The surface this minibinder covers is a largely nonpolar patch of helix and neighbouring strands, with several acidic side chains around it. It belongs to a lipid-binding serum glycoprotein C-terminal domain-containing protein from Petrolisthes.

Target sequence: MVGVLQAAPPHQPRLHPQPRVNLTNTVNDALKDFLSTVEDPFPFKHRLTLVVGEPGGTFDLLLTMDNTTLAGIQDLRVTNAEGFPVSKDITVTINAPILTLQTPAYFINGSMVNHLEIEGEGPATLILENLDLILTGVVSDFTPSPLTMQLSEVALDLELWQWTVTFENMMPGTDLGTVFNEFFSMCGPELMDMWEIKINNEDKLLNFINGLLPQ

Starting binder: MKKRRRRKWYLVLIDKSSNKFYALSRDLEVKEIEFSNQEELLAYAAEVKEELKKKDVPVFVVEFPKKN

Predicted structure:
């Protein structure tokens, strides 16, 4: 809309666009500064544990991964970042062209439908292709000189286009491992949605982001 | 950006030991059907697979136990 910048009465249908500030280069520089302090591949110090489902449920699965690394972090880039001074909103989109999670020692055990026993152990690789991390937040504290910024709210939206999982020795002694690897690769977007919900329900994301911002 | 609409898929589990058919949908809902014998189970499973193929719906099929 091109037009009039005006404080409008509440019931007018005509809205003027909120001013916006392009922050893409600024946020990307901050991202690259942060990434210079992060190993790539990043080594997880502890065993990663994922519980899927509940005891006696449709899924009752425990997955662990030891000595796990995450590669591709250095290729993260900000593709869009915008600030909205009136609403105090900020939006940042970070693209990961390819992320590779690799472990020499996964372990999965449990059951599906209370009947089909699931098991496997060995090397595993998870490749995430073209992952978009869309961060939205509300600025609560800002100074321009020296630059400082804090957020009062943050939400993450994960958009995954494709991922591929390869669990070696899945369902050993059977042909089922291939089917399960294909199945798990098909349901990547659903798993990403589950992680998105979990991340957004925890306050750790806000604290992490605020720790990265200029203080 | 809005998320893209997700394609339907099914995981079908064919338990030959108990003559049960399980279908897990993308919504994580499970349908369970018990049959009197393996012949009826496999016939139903084949019918479901053919129907889903006609609709271009991905289906992943696991039959267990594996043959002797």

Nothing here is measured; every structure and outcome is predicted.

The binder lays four strands across the patch, meeting target Phe183, Met186 and Glu190 on the helical side and Phe59, Val113 and His115 alongside. Each candidate is made from the parent, meaning the best design so far, and its edits carry forward only if it replaces that parent.

Problem: True or false: V62I strengthens binding to the target.

Solution: False; predicted binding is essentially unchanged. Isoleucine keeps valine's contacts with target Leu176, Val179 and Phe180 and also reaches Leu116. This fourth-strand site seems to accept an extra methyl group without rewarding it.

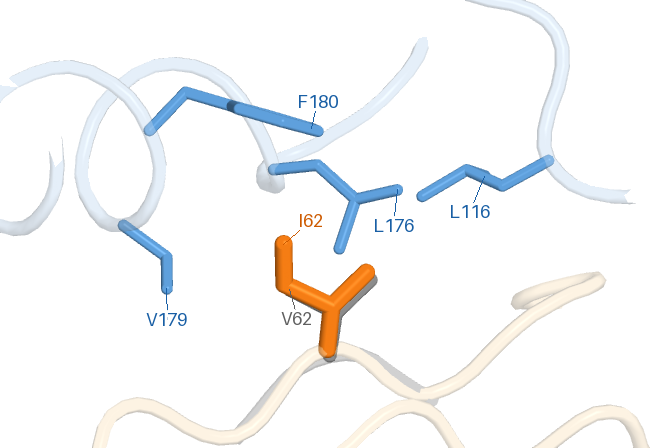
V62I, with the old side chain gray, the new one orange, and target Leu116, Leu176, Val179 and Phe180 blue. In every panel, a dashed line is a polar contact in that particular model; the text goes by what most predictions agree on, which may be fewer bonds.

Problem: Could you tell me whether R4L improves affinity?

Solution: No, predicted affinity is steady. The loop arginine only grazes target Glu159, whereas leucine rests against Trp161. Elsewhere, binder Leu28 loses target Phe59 and binder Val30 loses target Val113, which may cancel any gain.

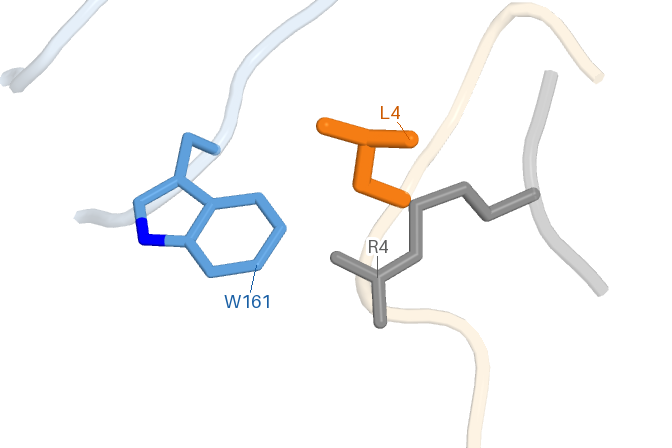
R4L beside target Trp161, with the old binder laid onto the new pose.

Problem: Are K3D and R6F together likely to harm binding?

Solution: No, they are predicted to be neutral. Binder position 3 has no lasting contact either way. Phenylalanine gives up Arg6's salt bridge to target Asp193 and its contact with Pro189, suggesting that these loop interactions are dispensable.

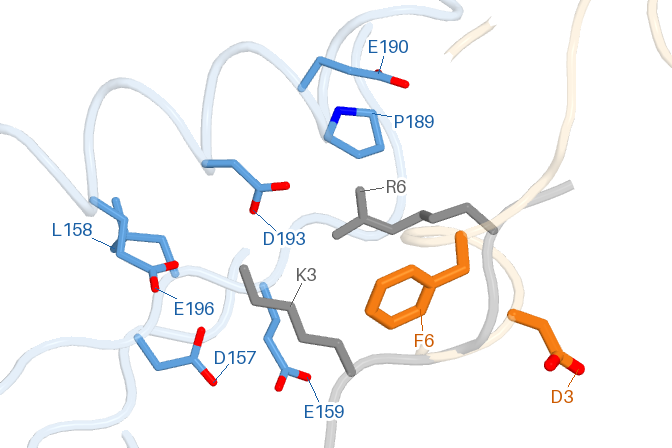
R6F and K3D, with target residues including Glu159, Pro189 and Asp193.

Problem: True or false: K3T tightens binding.

Solution: False; computed binding hardly moves. Neither lysine nor threonine holds onto the target from this loop. Binder Leu13 loses target Leu116 and binder Val30 loses target Val113, at no evident cost.

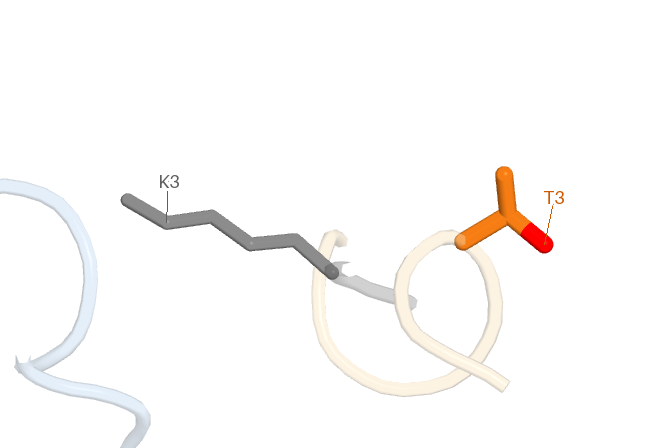
K3T, with the old binder laid onto the new pose and no target residue near enough to draw.

Problem: Does L28F improve this binder's affinity?

Solution: Yes, predicted affinity improves, and this candidate becomes the parent. On the third strand, leucine touches only target Phe59, while phenylalanine also reaches Glu190 and Met194. The broader ring probably helps by spanning the space between the target's strand and helix, although binder Leu13 loses target Leu116.

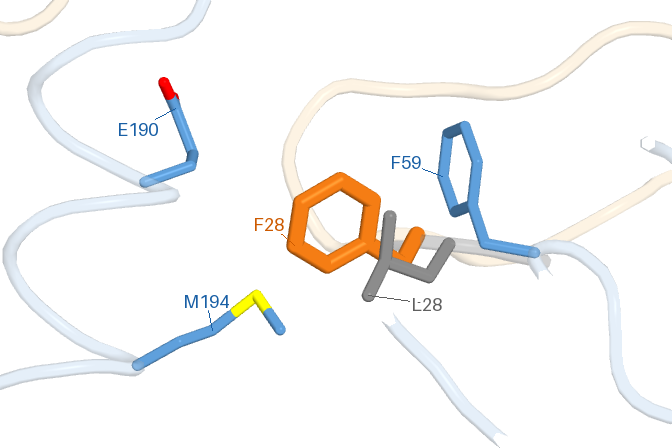
L28F among target Phe59, Glu190 and Met194.

Problem: Is K8P likely to be harmful to binding?

Solution: No, the expected effect is neutral. Neither residue engages the target steadily, and the loop apparently tolerates proline's restricted backbone. A salt bridge appears between binder Arg26 and target Glu190 without lifting the candidate above the parent.

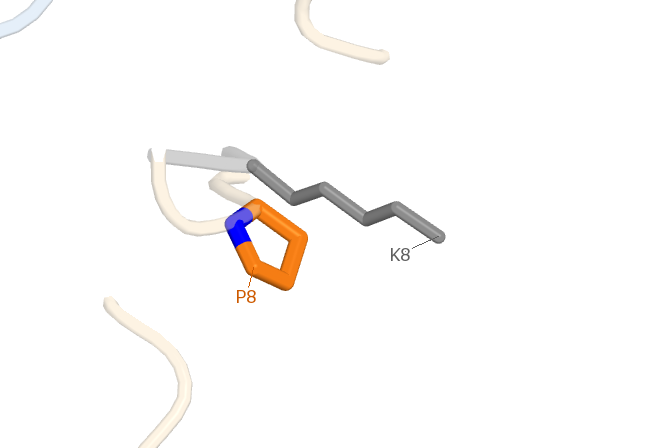
K8P, with no target residue close enough to show.

Problem: True or false: K3N strengthens binding.

Solution: False; modelled binding stays about level. Lysine just brushes target Glu159, and asparagine finds no stable partner, while binder Leu13 regains target Leu116. As with aspartate and threonine, the choice at this loop position seems to matter little.

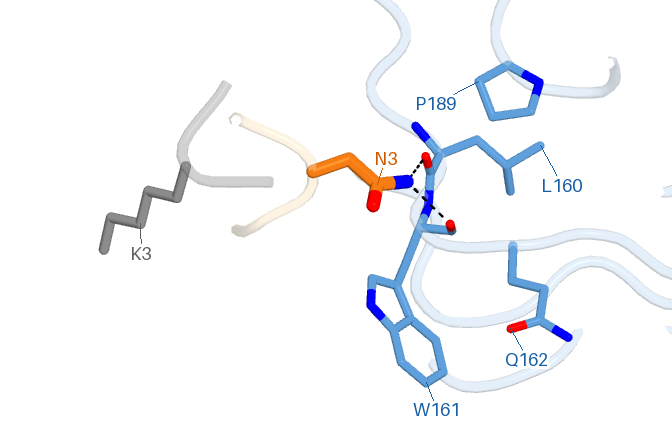
K3N with target Leu160, Trp161, Gln162 and Pro189, the old binder overlaid on the new pose.

Problem: Would you say that P58S with F60V improves affinity?

Solution: No, predicted affinity drops. On the fourth strand, serine still meets target Met186, and valine still meets Glu182, Phe183 and Met186. Valine plausibly fills that space less fully than a ring, but the two edits cannot be separated, and binder Lys66 also loses its salt bridge to target Asp175.

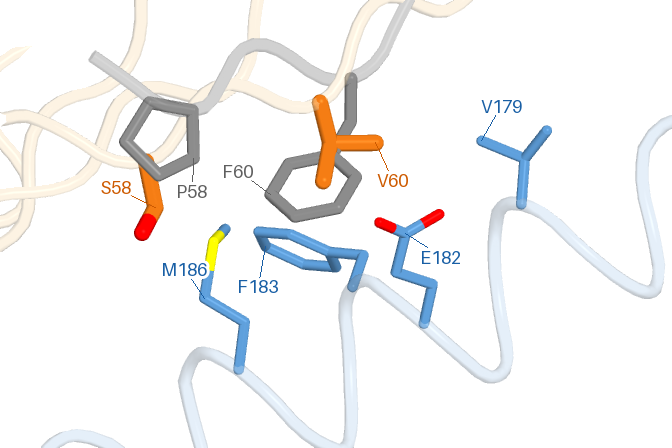
F60V and P58S against target Val179, Glu182, Phe183 and Met186.

Problem: Are K20R, Y22F and K66S likely to hurt binding?

Solution: No, they are predicted to help, and all three enter the parent. On the second strand, Arg20 reaches target His115, where lysine had no steady contact, and Phe22 adds His115 to tyrosine's contact with target Val113. In the final loop, Ser66 keeps target Leu176 and trades the Asp175 salt bridge for contact with Thr174. Binder Arg7 also picks up target Met186. Fuller coverage of the histidine may explain the gain, though no single edit can be credited.

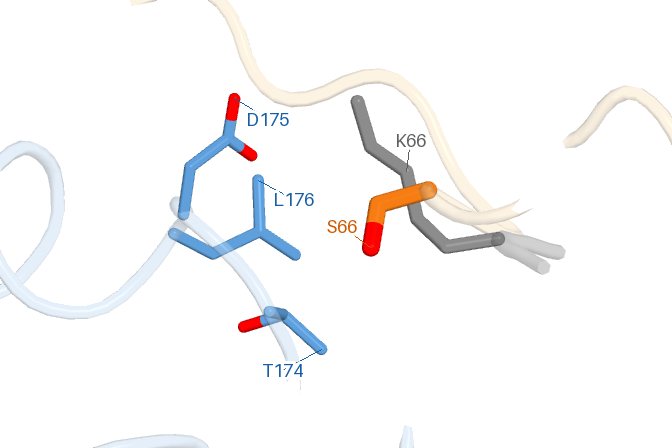
K66S beside target Thr174, Asp175 and Leu176.

Problem: True or false: R5G makes binding stronger.

Solution: False; predicted binding is much the same. The loop arginine only skims target Trp161, so there is probably little to lose when glycine removes the side chain and that fleeting contact.

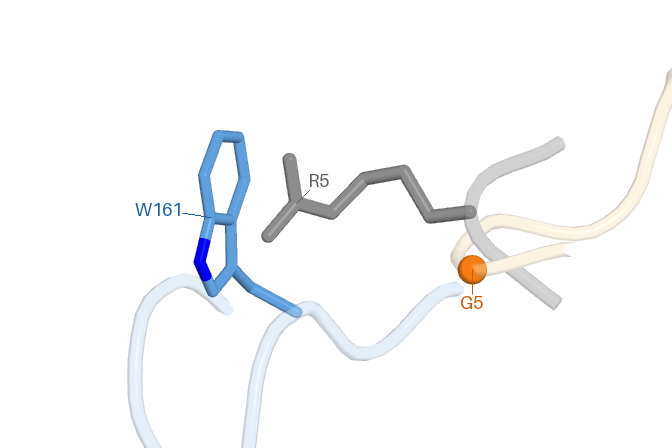
R5G near target Trp161.

Problem: Can you tell me whether L24I with V61L raises affinity?

Solution: Yes, computed affinity rises, giving a new parent. In the old parent, Leu24 touches only target Thr58; isoleucine, branching closer to the backbone, adds Phe59 and Val113. Binder position 61 merely grazes target Val179 before and after. Binder Leu11 gains target Met112 and binder Ser66 hydrogen bonds to target Asp175, while binder Arg7 leaves target Met186. A snugger second strand is a plausible cause, but neither edit is tested alone.

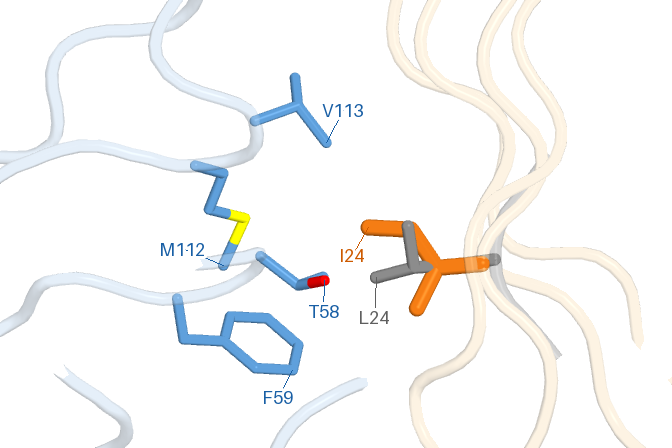
L24I among target Thr58, Phe59, Met112 and Val113.

Problem: Is L13I with E63K likely to be harmful?

Solution: Yes, binding is predicted to suffer. On the first strand, isoleucine retains leucine's contacts with target Met112, Val113 and Leu116, and binder position 63 scarcely reaches target Leu176 with either charge. Binder Trp9 loses its hydrogen bond to target Glu190, which may contribute, but contacts at the edited sites do not explain the decline.

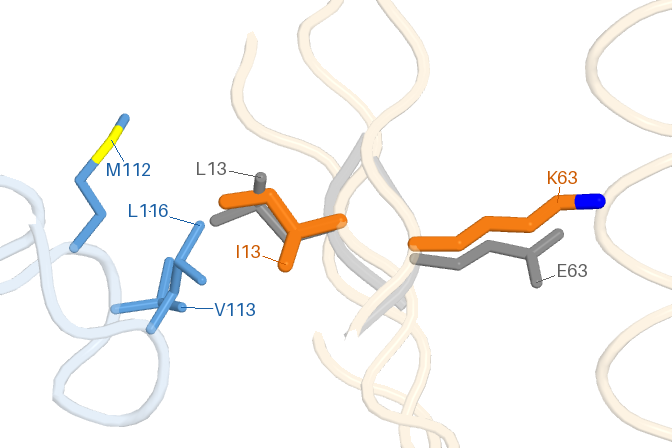
L13I and E63K, with target Met112, Val113 and Leu116.

Problem: True or false: F60N strengthens binding to the target.

Solution: False; predicted binding gets weaker. Phenylalanine lies against target Glu182, Phe183 and Met186, whereas asparagine touches Val179 and hydrogen bonds to Glu182. Nearby contacts shift: binder Leu11, Ile24 and Arg26 gain partners, but binder Trp9 loses target Cys187 and its hydrogen bond to Glu190. A small polar amide appears to be a poor substitute for a ring on this greasy helix face.

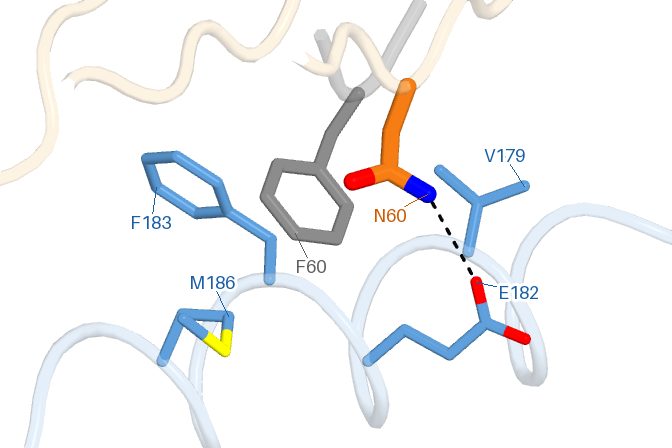
F60N facing target Val179, Glu182, Phe183 and Met186.

Problem: Do N19Y and P58V together improve affinity?

Solution: Yes, modelled affinity improves, and both edits join the parent. Binder position 19 has no lasting target contact either way, and valine meets target Met186 just as proline does. Binder Arg6 loses a hydrogen bond to the backbone of target Pro189. The contacts leave the gain unexplained; valine may suit a strand better than proline, but its share is unknown.

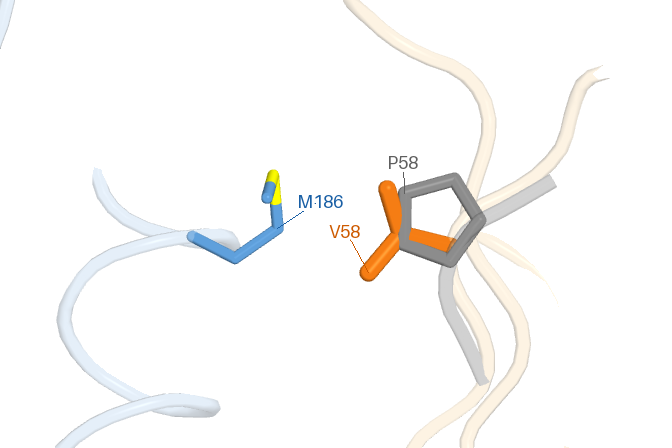
P58V beside target Met186.

Problem: Are S18T, N37S and V57I likely to damage binding?

Solution: No, the prediction is neutral. All three sit in loops. Ser18 only brushes target His115, and none of the new residues engages the target steadily. Binder Leu11 and Ile24 gain contact with target Phe59, and binder Arg26 forms a salt bridge with target Glu190, without clear benefit.

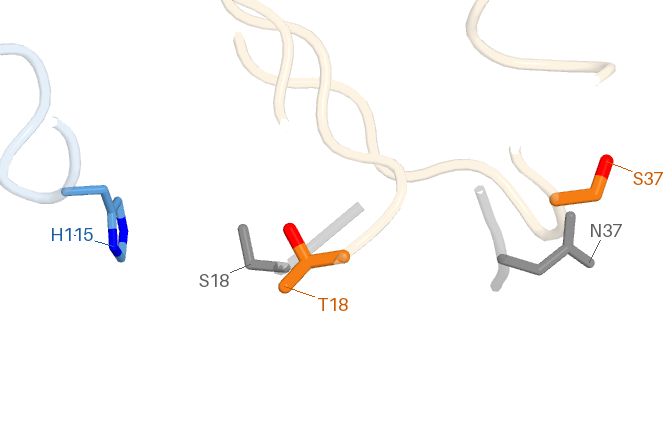
S18T and N37S, with target His115.

Problem: True or false: V30I tightens binding.

Solution: False; computed binding weakens. Both side chains sit against target Thr58 and Val113, so the contacts offer no explanation. Perhaps valine already fills this third-strand site and the extra methyl group crowds it.

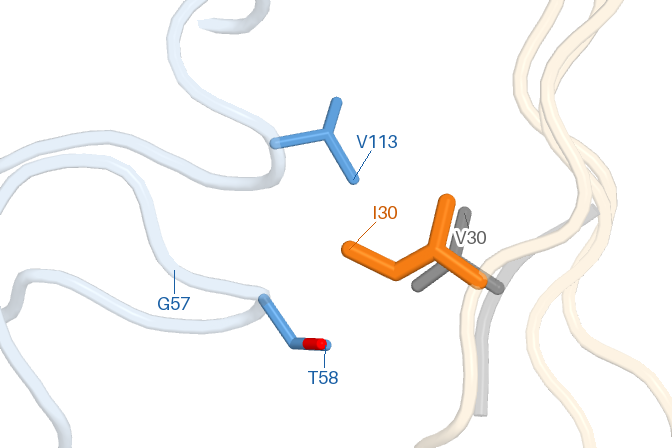
V30I next to target Gly57, Thr58 and Val113.

Problem: Could you tell me whether F60Y improves affinity?

Solution: No, predicted affinity drops sharply. Tyrosine keeps the ring's contacts with target Val179, Glu182, Phe183 and Met186, but binder Asp15 and Arg20 both lose target His115. Binder Arg26 switches from packing to a salt bridge with target Glu190, and binder Pro65 gains target Leu176. The added hydroxyl may fit poorly in these mostly nonpolar surroundings and shift the binder's sheet.

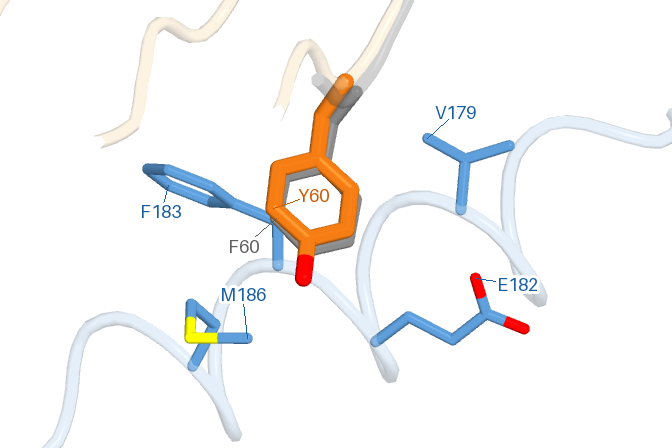
F60Y against target Val179, Glu182, Phe183 and Met186.

The best design overall is the candidate that adds N19Y and P58V to the earlier L28F, K20R, Y22F, K66S, L24I and V61L. It is predicted to be far better than the starting binder, and its interface is modelled with confidence.

Final binder: MKKRRRRKWYLVLIDKSSYRFFAISRDFEVKEIEFSNQEELLAYAAEVKEELKKKDVVVFLVEFPSKN

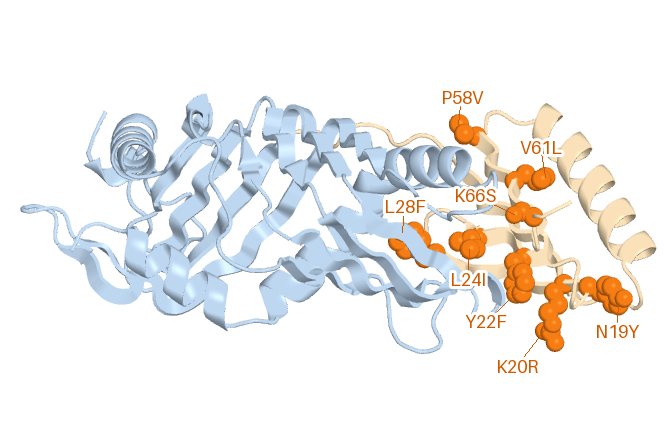
The final complex, with the target pale blue, the binder pale orange and side chains that differ from the start as orange spheres.

The predictions favor a sheet of closely fitted nonpolar side chains. Phenylalanine suits binder position 28, where it links target Phe59 to the helix, and position 60, over target Phe183 and Met186. Binder Trp9, Leu11, Leu13 and Phe64 extend this face, with valine preferred at position 30 and either valine or isoleucine at 62. Binder Asp15 hydrogen bonds to target His115. Binder Arg20 and Phe22 beside that histidine, along with Ile24, Val58 and Ser66, are favored only as parts of combined edits.

The predictions argue against a smaller or more polar residue at binder position 60, with tyrosine the most costly, and against V30I or the pairing of L13I with E63K. Edits to the binder's opening loop make little difference, so the fit of the strands appears to matter most.